Fitting a nanobody to a DUF3221 domain

How does a binder grip a surface where greasy side chains lie among acidic residues and exposed backbone? Covering the grease pays, but polar groups that lose their water need new partners. That is the problem this bacterial DUF3221 domain-containing protein poses to a nanobody. All structures and outcomes here come from computer prediction, and real binding may differ.

Target: TKTEQIEGYIIKVEENGILVADDITSDKYEAIKDKSISELTEEGISLVYFSNDDISNIRVGNKLEIWFVGNIAASYPGQARAIKIEVIE

Starting nanobody: QVQLVETGGGLVQPGGSLRLSCAASGFPFKHFGMGWARQVPGKGLEWVSYIFVKGPTLYQDSVKGRFTISRDNAKSTVYLQMNSLKPEDTAVYYCATNAILGGSGDEFPSWGQGTQVTVSS

Predicted complex (target, then binder):
């Protein structure tokens, strides 16, 4: 199975996963970090949810490198599954 | 105002191919992830494929290896190449932007009007 990778900033941490802003700069993150999800989507910030069981060391504001299998759950809402997450800030 | 226009659907025999296109306007396309979803008769809406801003891709299991999503930022267009089509691929296919994949969100993606794909003998 093909492994994919992105970099992004954590917008929200949930029990079994993280919501990530895809491919934004640190300056952009600082400008938007306090905005609601609704405001983020209006500004064109691409948000992706990654599920993972091992997110205890990850907090909002971390910049991450995320590896994932190239699968999306078919049901709505969809989600990607992260297989490795590395903090790079 | 965001506009998404899907084309390329049609009737095809099992094993055949179709290429869907989604022409986008009204937003800075190159900064957005793009996706395809489908409404299967008798089922709810399901995600098919997604392409991240910088090119990584996601596919649902049932289409992986048969479908390919791609984007052309110069033309503000996302594509879905569908090969080895099966009757269960029959659906209305929608292009999407501003999608939040997973999680609960206050916003849903912007959708086009859809294009019908029918796979039948």
């Amino acid at each position: 199975t093909k492994t994919e990778q992105i970099e992004g900033y954590i917008i929200k941490v949930e029990e079994n996963g993280i919501l990530v802003a895809d491919d934004i700069t640190s300056d952009k993150y600082e400008a938007i970090k306090d905005k609601s999800i609704s405001e983020l989507t209006e500004e064109g910030i691409s948000l992706v949810y990654f599920s993972n069981d091992d997110i205890s060391n990850i907090r909002v504001g971390n910049k991450l490198e995320i590896w994932f299998v190239g699968n999306i759950a078919a049901s709505y809402p969809g989600q990607a599954r992260a297989i490795k997450i590395e903090v790079i800030e | 105002q965001v506009q998404l226009v899907e084309t390329g659907g049609g009737l095809v025999q099992p094993g055949g191919s179709l290429r869907l296109s989604c022409a986008a306007s009204g937003f800075p396309f190159k900064h957005f992830g793009m996706g395809w979803a489908r409404q299967v008769p008798g089922k709810g809406l399901e995600w098919v494929s997604y392409i991240f801003v910088k090119g990584p891709t996601l596919y649902q299991d049932s289409v992986k290896g048969r479908f390919t999503i791609s984007r052309d930022n110069a033309k503000s267009t996302v594509y879905l190449q569908m090969n080895s089509l099966k009757p269960e691929d029959t659906a209305v296919y929608y292009c999407a932007t501003n999608a939040i994949l997973g999680g609960s969100g206050d916003e849903f993606p912007s959708w086009g009007q859809g294009t019908q794909v029918t796979v039948s003998s």

Numbering runs sequentially along each chain. Each round swaps nanobody residues in the best design so far and is judged against it.

Q: What are isoleucine in place of Phe52 and leucine in place of Ala99 likely to do to binding?

A: Likely diminish it greatly, with no reliable pose. Phe52, in CDR2, rests on the target's Ile6, Val48, Phe50 and Phe68, a greasy patch that isoleucine may fill poorly. Ala99, in CDR3, only grazes the target's Leu47, but either swap could be responsible.

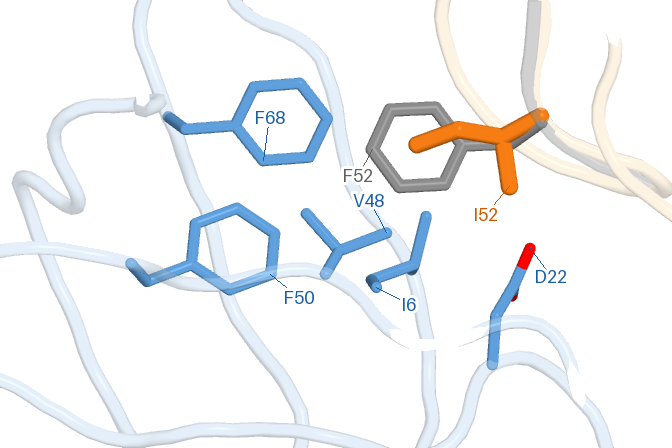
Isoleucine at 52, overlaid on the earlier pose near target Ile6, Val48, Phe50 and Phe68, with the old side chain gray, the new orange and the target blue. Each close-up shows one of several predicted models, with close polar atoms joined by dashes; a bond that most other predictions lack is treated as absent in the text.

Q: Up, down or flat: predicted binding with arginine in place of Tyr50 and tyrosine in place of Leu58?

A: Far down, and the placement becomes uncertain. In CDR2, Tyr50 hydrogen-bonds to the target's Ser46 and touches its Val48, while Leu58 nestles among target residues including Phe68 and Ile72. A charge and a bulkier ring may both suit these nonpolar neighbors badly.

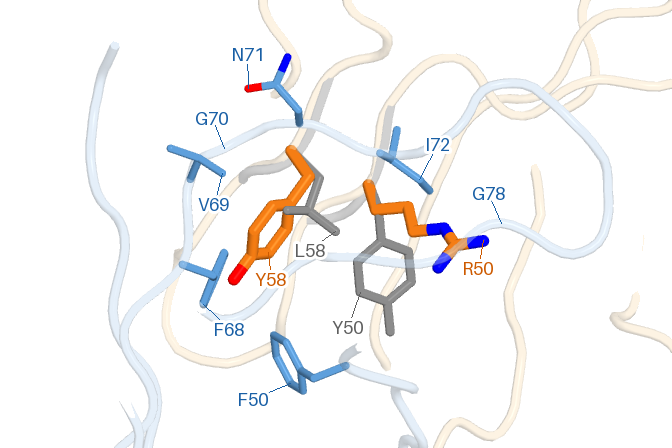
Arginine at 50 and tyrosine at 58, overlaid on the earlier pose near target Phe68, Gly70 and Ile72.

Q: Do glutamate in place of Tyr50 and lysine in place of Thr57 make a weaker predicted binder?

A: Yes, much weaker, without a dependable pose. Thr57, in CDR2, just brushes the target's Glu4, Phe68 and Gly70. Lysine might pair with that acid, but glutamate at 50 plausibly pays heavily to shed water beside the target's Val48.

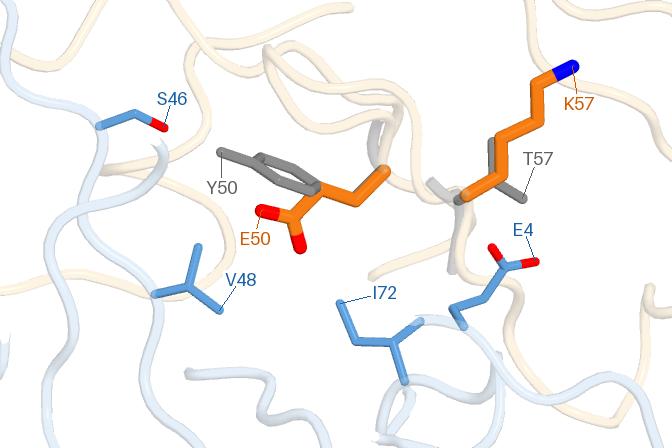
Glutamate at 50 and lysine at 57, overlaid on the earlier pose near target Glu4, Ser46 and Val48.

Q: In which direction do methionine in place of Phe52 and phenylalanine in place of Pro56 push predicted binding?

A: Sharply downward, leaving no convincing pose. Methionine is greasy but lacks the flat ring of Phe52. Pro56, in CDR2, sits against the target's Glu4 and Ile6, where phenylalanine may be too large.

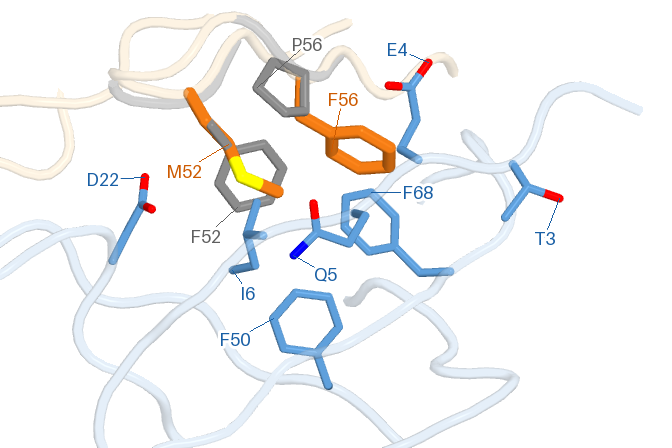
Methionine at 52 and phenylalanine at 56, overlaid on the earlier pose near target Glu4, Ile6, Phe50 and Phe68.

Q: Suppose we introduce glutamate in place of Tyr50 and arginine in place of Tyr59. What happens to predicted binding?

A: It decreases steeply, and no trustworthy pose emerges. Tyr59, in CDR2, pairs backbone to backbone with the target's Gly70 and Ile72. Arginine could keep such bonds, so suspicion falls more on the recurring glutamate.

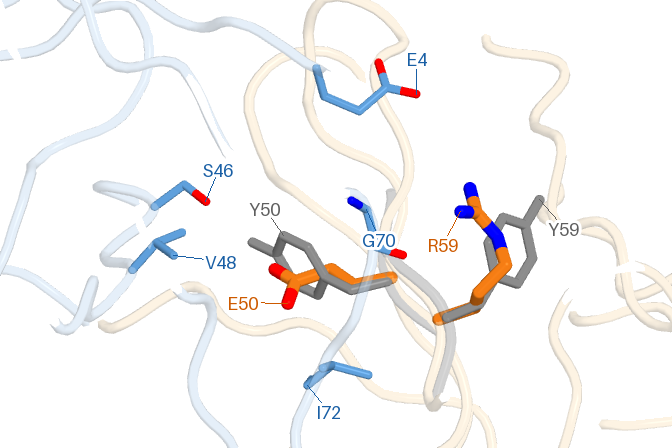
Glutamate at 50 and arginine at 59, overlaid on the earlier pose near target Val48, Gly70 and Ile72.

Q: What are phenylalanine in place of Gly33 and tryptophan in place of Tyr50 likely to do to binding?

A: Likely diminish it greatly, with the pose in doubt. The backbone of Gly33, in CDR1, hydrogen-bonds to the target's Ser46, as does Tyr50. Adding bulk at both positions probably crowds that spot.

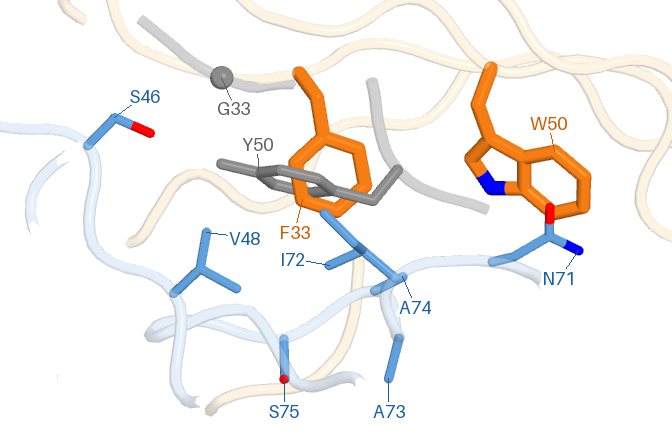
Phenylalanine at 33 and tryptophan at 50, with target Ser46, Val48 and Ile72.

Q: Up, down or flat: predicted binding with proline in place of Tyr59 and glutamine in place of Pro109?

A: Far down, with no settled pose. Proline has no amide hydrogen, so it presumably breaks the backbone pairing with the target's Gly70 and Ile72. Pro109, in CDR3, only skims the target's Tyr76, though it may help shape its own loop.

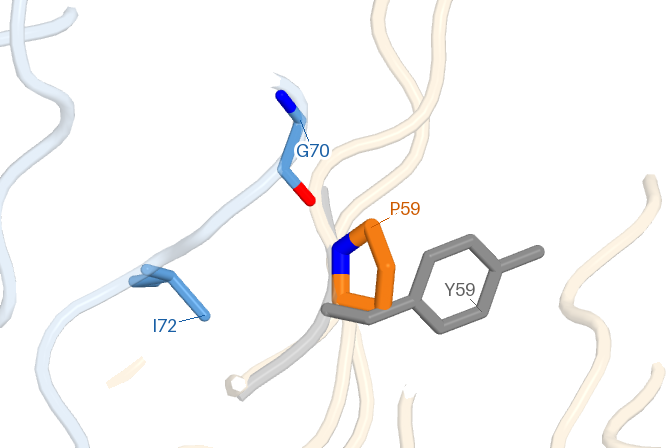
Proline at 59, overlaid on the earlier pose beside target Gly70 and Ile72.

Q: Do alanine in place of Pro56 and phenylalanine in place of Tyr59 make a weaker predicted binder?

A: No, a stronger one. Ala56 keeps the target's Glu4 but lets go of its Ile6, and Phe59 preserves the backbone pairing. Elsewhere, the nanobody's Val53 reaches the target's Asp23, and its Leu101 gains a backbone bond with the target's Leu47. Perhaps removing proline lets the loop settle, though neither swap is tested alone. Both carry forward.

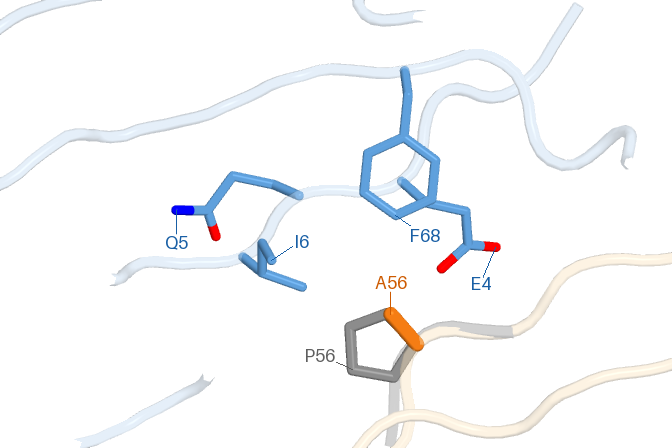
Alanine at 56, with target Glu4, Ile6 and Phe68.

Q: In which direction do arginine in place of Tyr50 and valine in place of Ala99 push predicted binding?

A: Sharply downward, and no credible pose remains. Arginine again brings charge toward the target's Val48. Valine, branched close to the backbone, may also fit awkwardly where Ala99 lies near the target's Leu47.

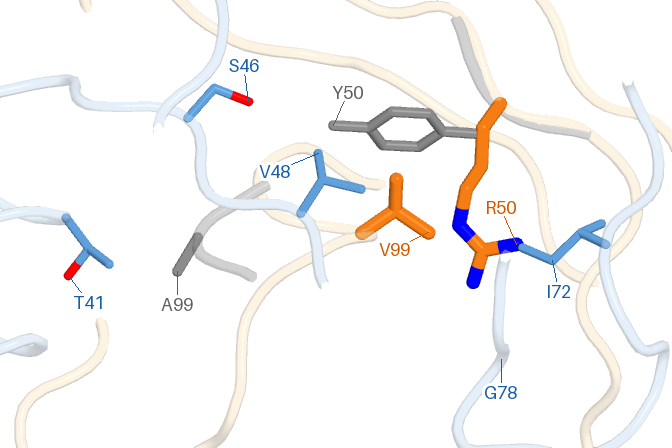
Arginine at 50 and valine at 99, overlaid on the earlier pose near target Ser46, Val48 and Ile72.

Q: Suppose we introduce arginine in place of Phe32 and glutamate in place of Tyr50. What happens to predicted binding?

A: It decreases steeply, without a reliable pose. Phe32, in CDR1, leans on the target's Gly44, which has no charge to offer arginine. Glutamate at 50 has now failed with several different companions, making it the likelier cause.

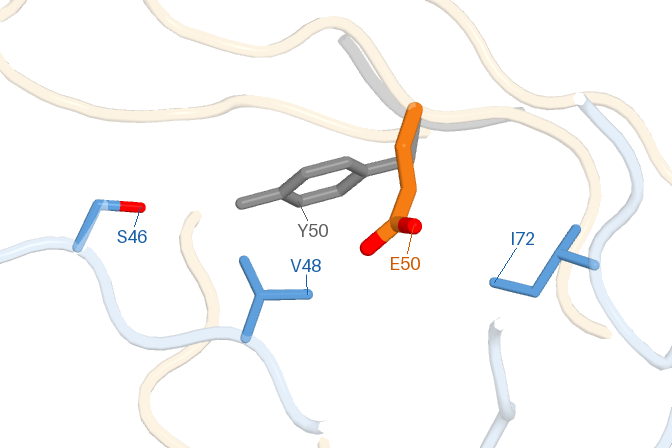
Glutamate at 50, overlaid on the earlier pose near target Ser46, Val48 and Ile72.

Q: What are phenylalanine in place of Tyr50 and leucine in place of Ala99 likely to do to binding?

A: Likely diminish it. Lacking the hydroxyl, Phe50 loses the bond to the target's Ser46 and hardly reaches its Val48. Leu99 gains backbone bonds with the target's Leu47 and Tyr49 and presses on its Val48 and Ile72. But the nanobody's Leu101 loses its bond to that Leu47, and its Trp47 leaves the target's Tyr76. CDR3 seems to slip, trading old contacts for new.

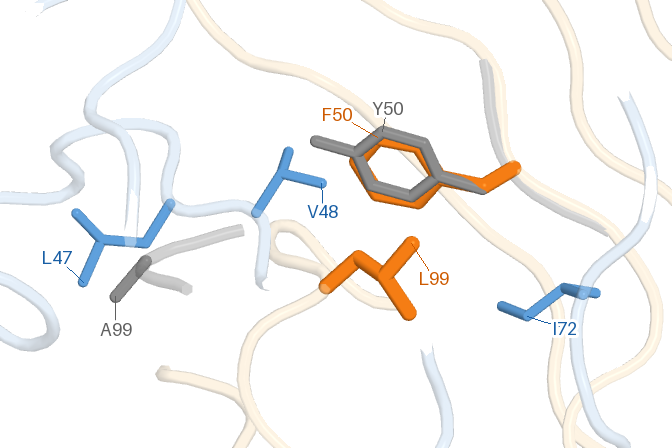
Phenylalanine at 50 and leucine at 99 near target Leu47, Val48 and Ile72, with the old binder overlaid on the new pose.

Q: Up, down or flat: predicted binding with isoleucine in place of Lys54 and tyrosine in place of Glu107?

A: Far down, with no dependable placement. Lys54, in CDR2, forms a salt bridge with the target's Asp23, which isoleucine cannot replace. Glu107, in CDR3, lies against the target's Tyr76 and Pro77, where a ring might not fit.

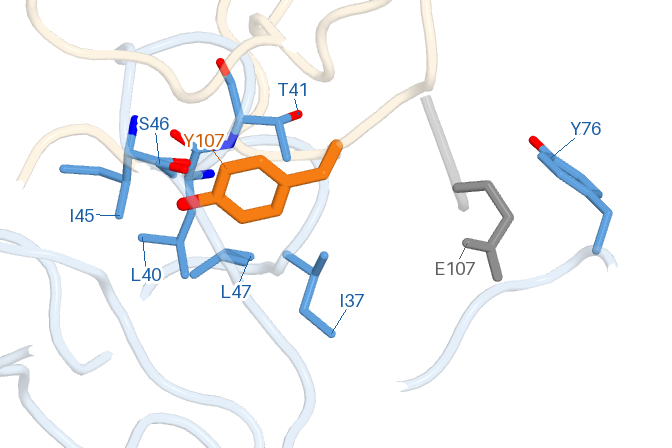
Tyrosine at 107, overlaid on the earlier pose near target Ile37, Thr41, Leu47 and Tyr76.

Q: Do threonine in place of Phe32 and isoleucine in place of Val53 make a weaker predicted binder?

A: No, a stronger one. Where Phe32 merely leans on the target's Gly44, Thr32 hydrogen-bonds to its backbone, a plausible gain. Ile53, in CDR2, keeps valine's backbone bond to the target's Asp22 and its contact with Asp22 and Asp23. The nanobody's Tyr50 loses its bond to the target's Ser46, so that bond appears dispensable. Both swaps carry forward.

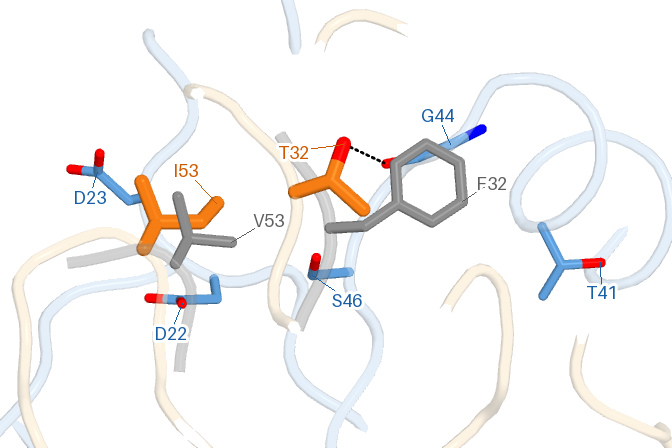
Threonine at 32 and isoleucine at 53, with target Asp22, Asp23 and Gly44.

Q: In which direction do tyrosine in place of His31 and leucine in place of Gly33 push predicted binding?

A: Sharply downward. Yet Tyr31, in CDR1, grazes the target's Gly44 and Ser46 just as histidine does, and Leu33 keeps the backbone bond to that serine. The contacts leave the drop unexplained, though bulk at 33 also accompanies an earlier loss.

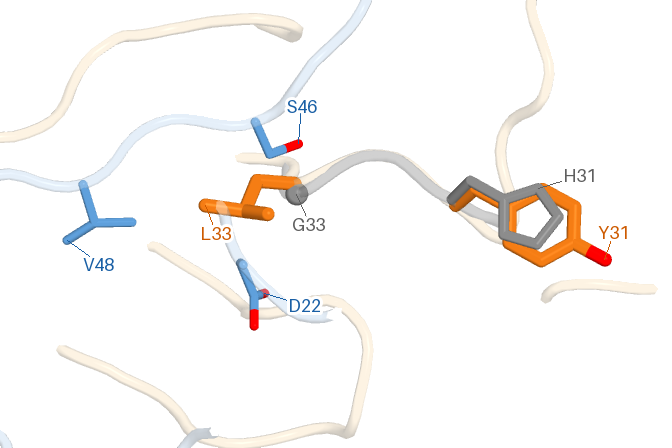
Tyrosine at 31 and leucine at 33, with target Asp22, Ser46 and Val48.

Q: Suppose we introduce leucine in place of Ile100 and proline in place of Gly103. What happens to predicted binding?

A: It increases. In CDR3, Ile100 touches the target's Ile37, Thr41 and Leu47. Leu100 instead lies against the target's Val48, Ile72, Gly78 and Gln79 and pairs backbones with its Tyr49. Pro103 rests on that tyrosine, which glycine scarcely reaches, and may stiffen the loop. The nanobody's framework Trp47 gains contact with the target's Ala74 and Gly78, although its Ile53 loses the bond to the target's Asp22. Both swaps carry forward and share the credit.

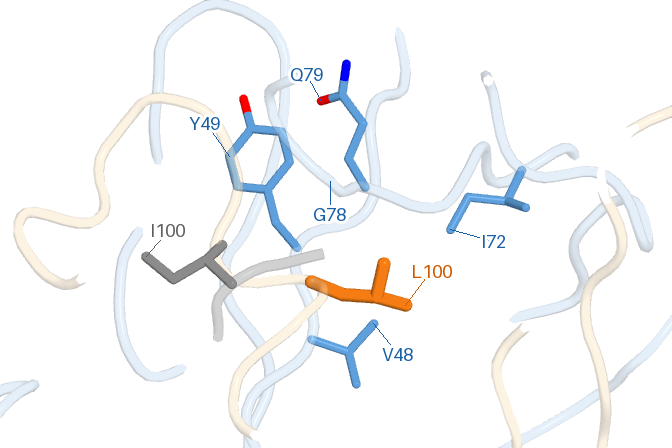
Leucine at 100 near target Val48, Tyr49 and Ile72, with the old binder overlaid on the new pose.

Q: What are leucine in place of Ile53 and glutamine in place of Phe59 likely to do to binding?

A: Likely diminish it. Leu53 still touches the target's Asp22 and Ser46 but loses its Asp23. Gln59 keeps the backbone pairing with the target's Gly70 and Ile72, so either the changed branching at 53 or the missing ring at 59 may matter.

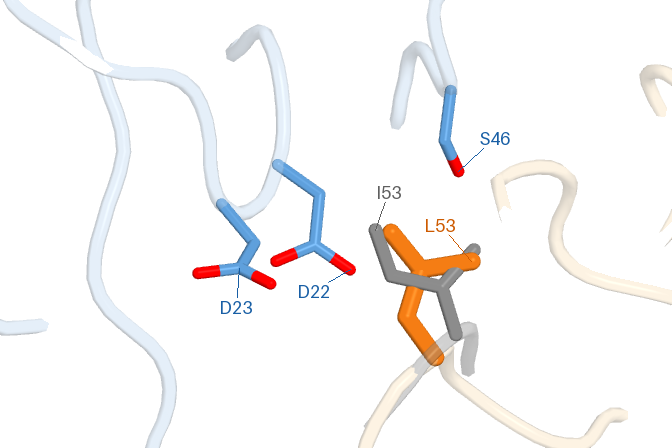
Leucine at 53, with target Asp22, Asp23 and Ser46.

The best design overall carries Thr32, Ile53, Ala56, Phe59, Leu100 and Pro103. It is predicted to bind far better than the start, with a confidently modelled interface.

Final nanobody: QVQLVETGGGLVQPGGSLRLSCAASGFPFKHTGMGWARQVPGKGLEWVSYIFIKGATLFQDSVKGRFTISRDNAKSTVYLQMNSLKPEDTAVYYCATNALLGPSGDEFPSWGQGTQVTVSS

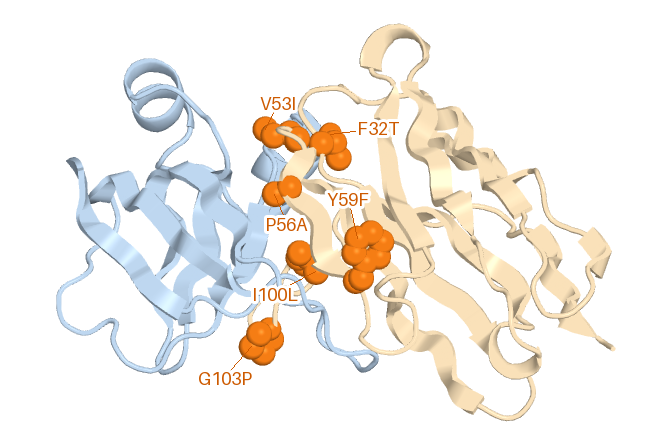
The final complex, with the target pale blue, the nanobody pale orange and the changed side chains as orange spheres.

What does this target want? Since the swaps come in pairs, single preferences are inferences. The predictions favor a ring at nanobody position 52 for the target's Ile6, Val48, Phe50 and Phe68, with leucines at 58 and 100 against its Ile72. They favor lysine at 54 for the target's Asp23, and backbone pairing from 59 to its Gly70 and Ile72 and from 100 to its Tyr49. Framework Trp47 covers the target's loop around Ala74. Around these, they favor threonine at 32, isoleucine at 53, small alanine at 56, phenylalanine at 59 and proline at 103.

They also favor keeping Tyr50, even though it ends up with little direct contact, and avoiding charge there, bulk at 33 or 99, and proline at 59.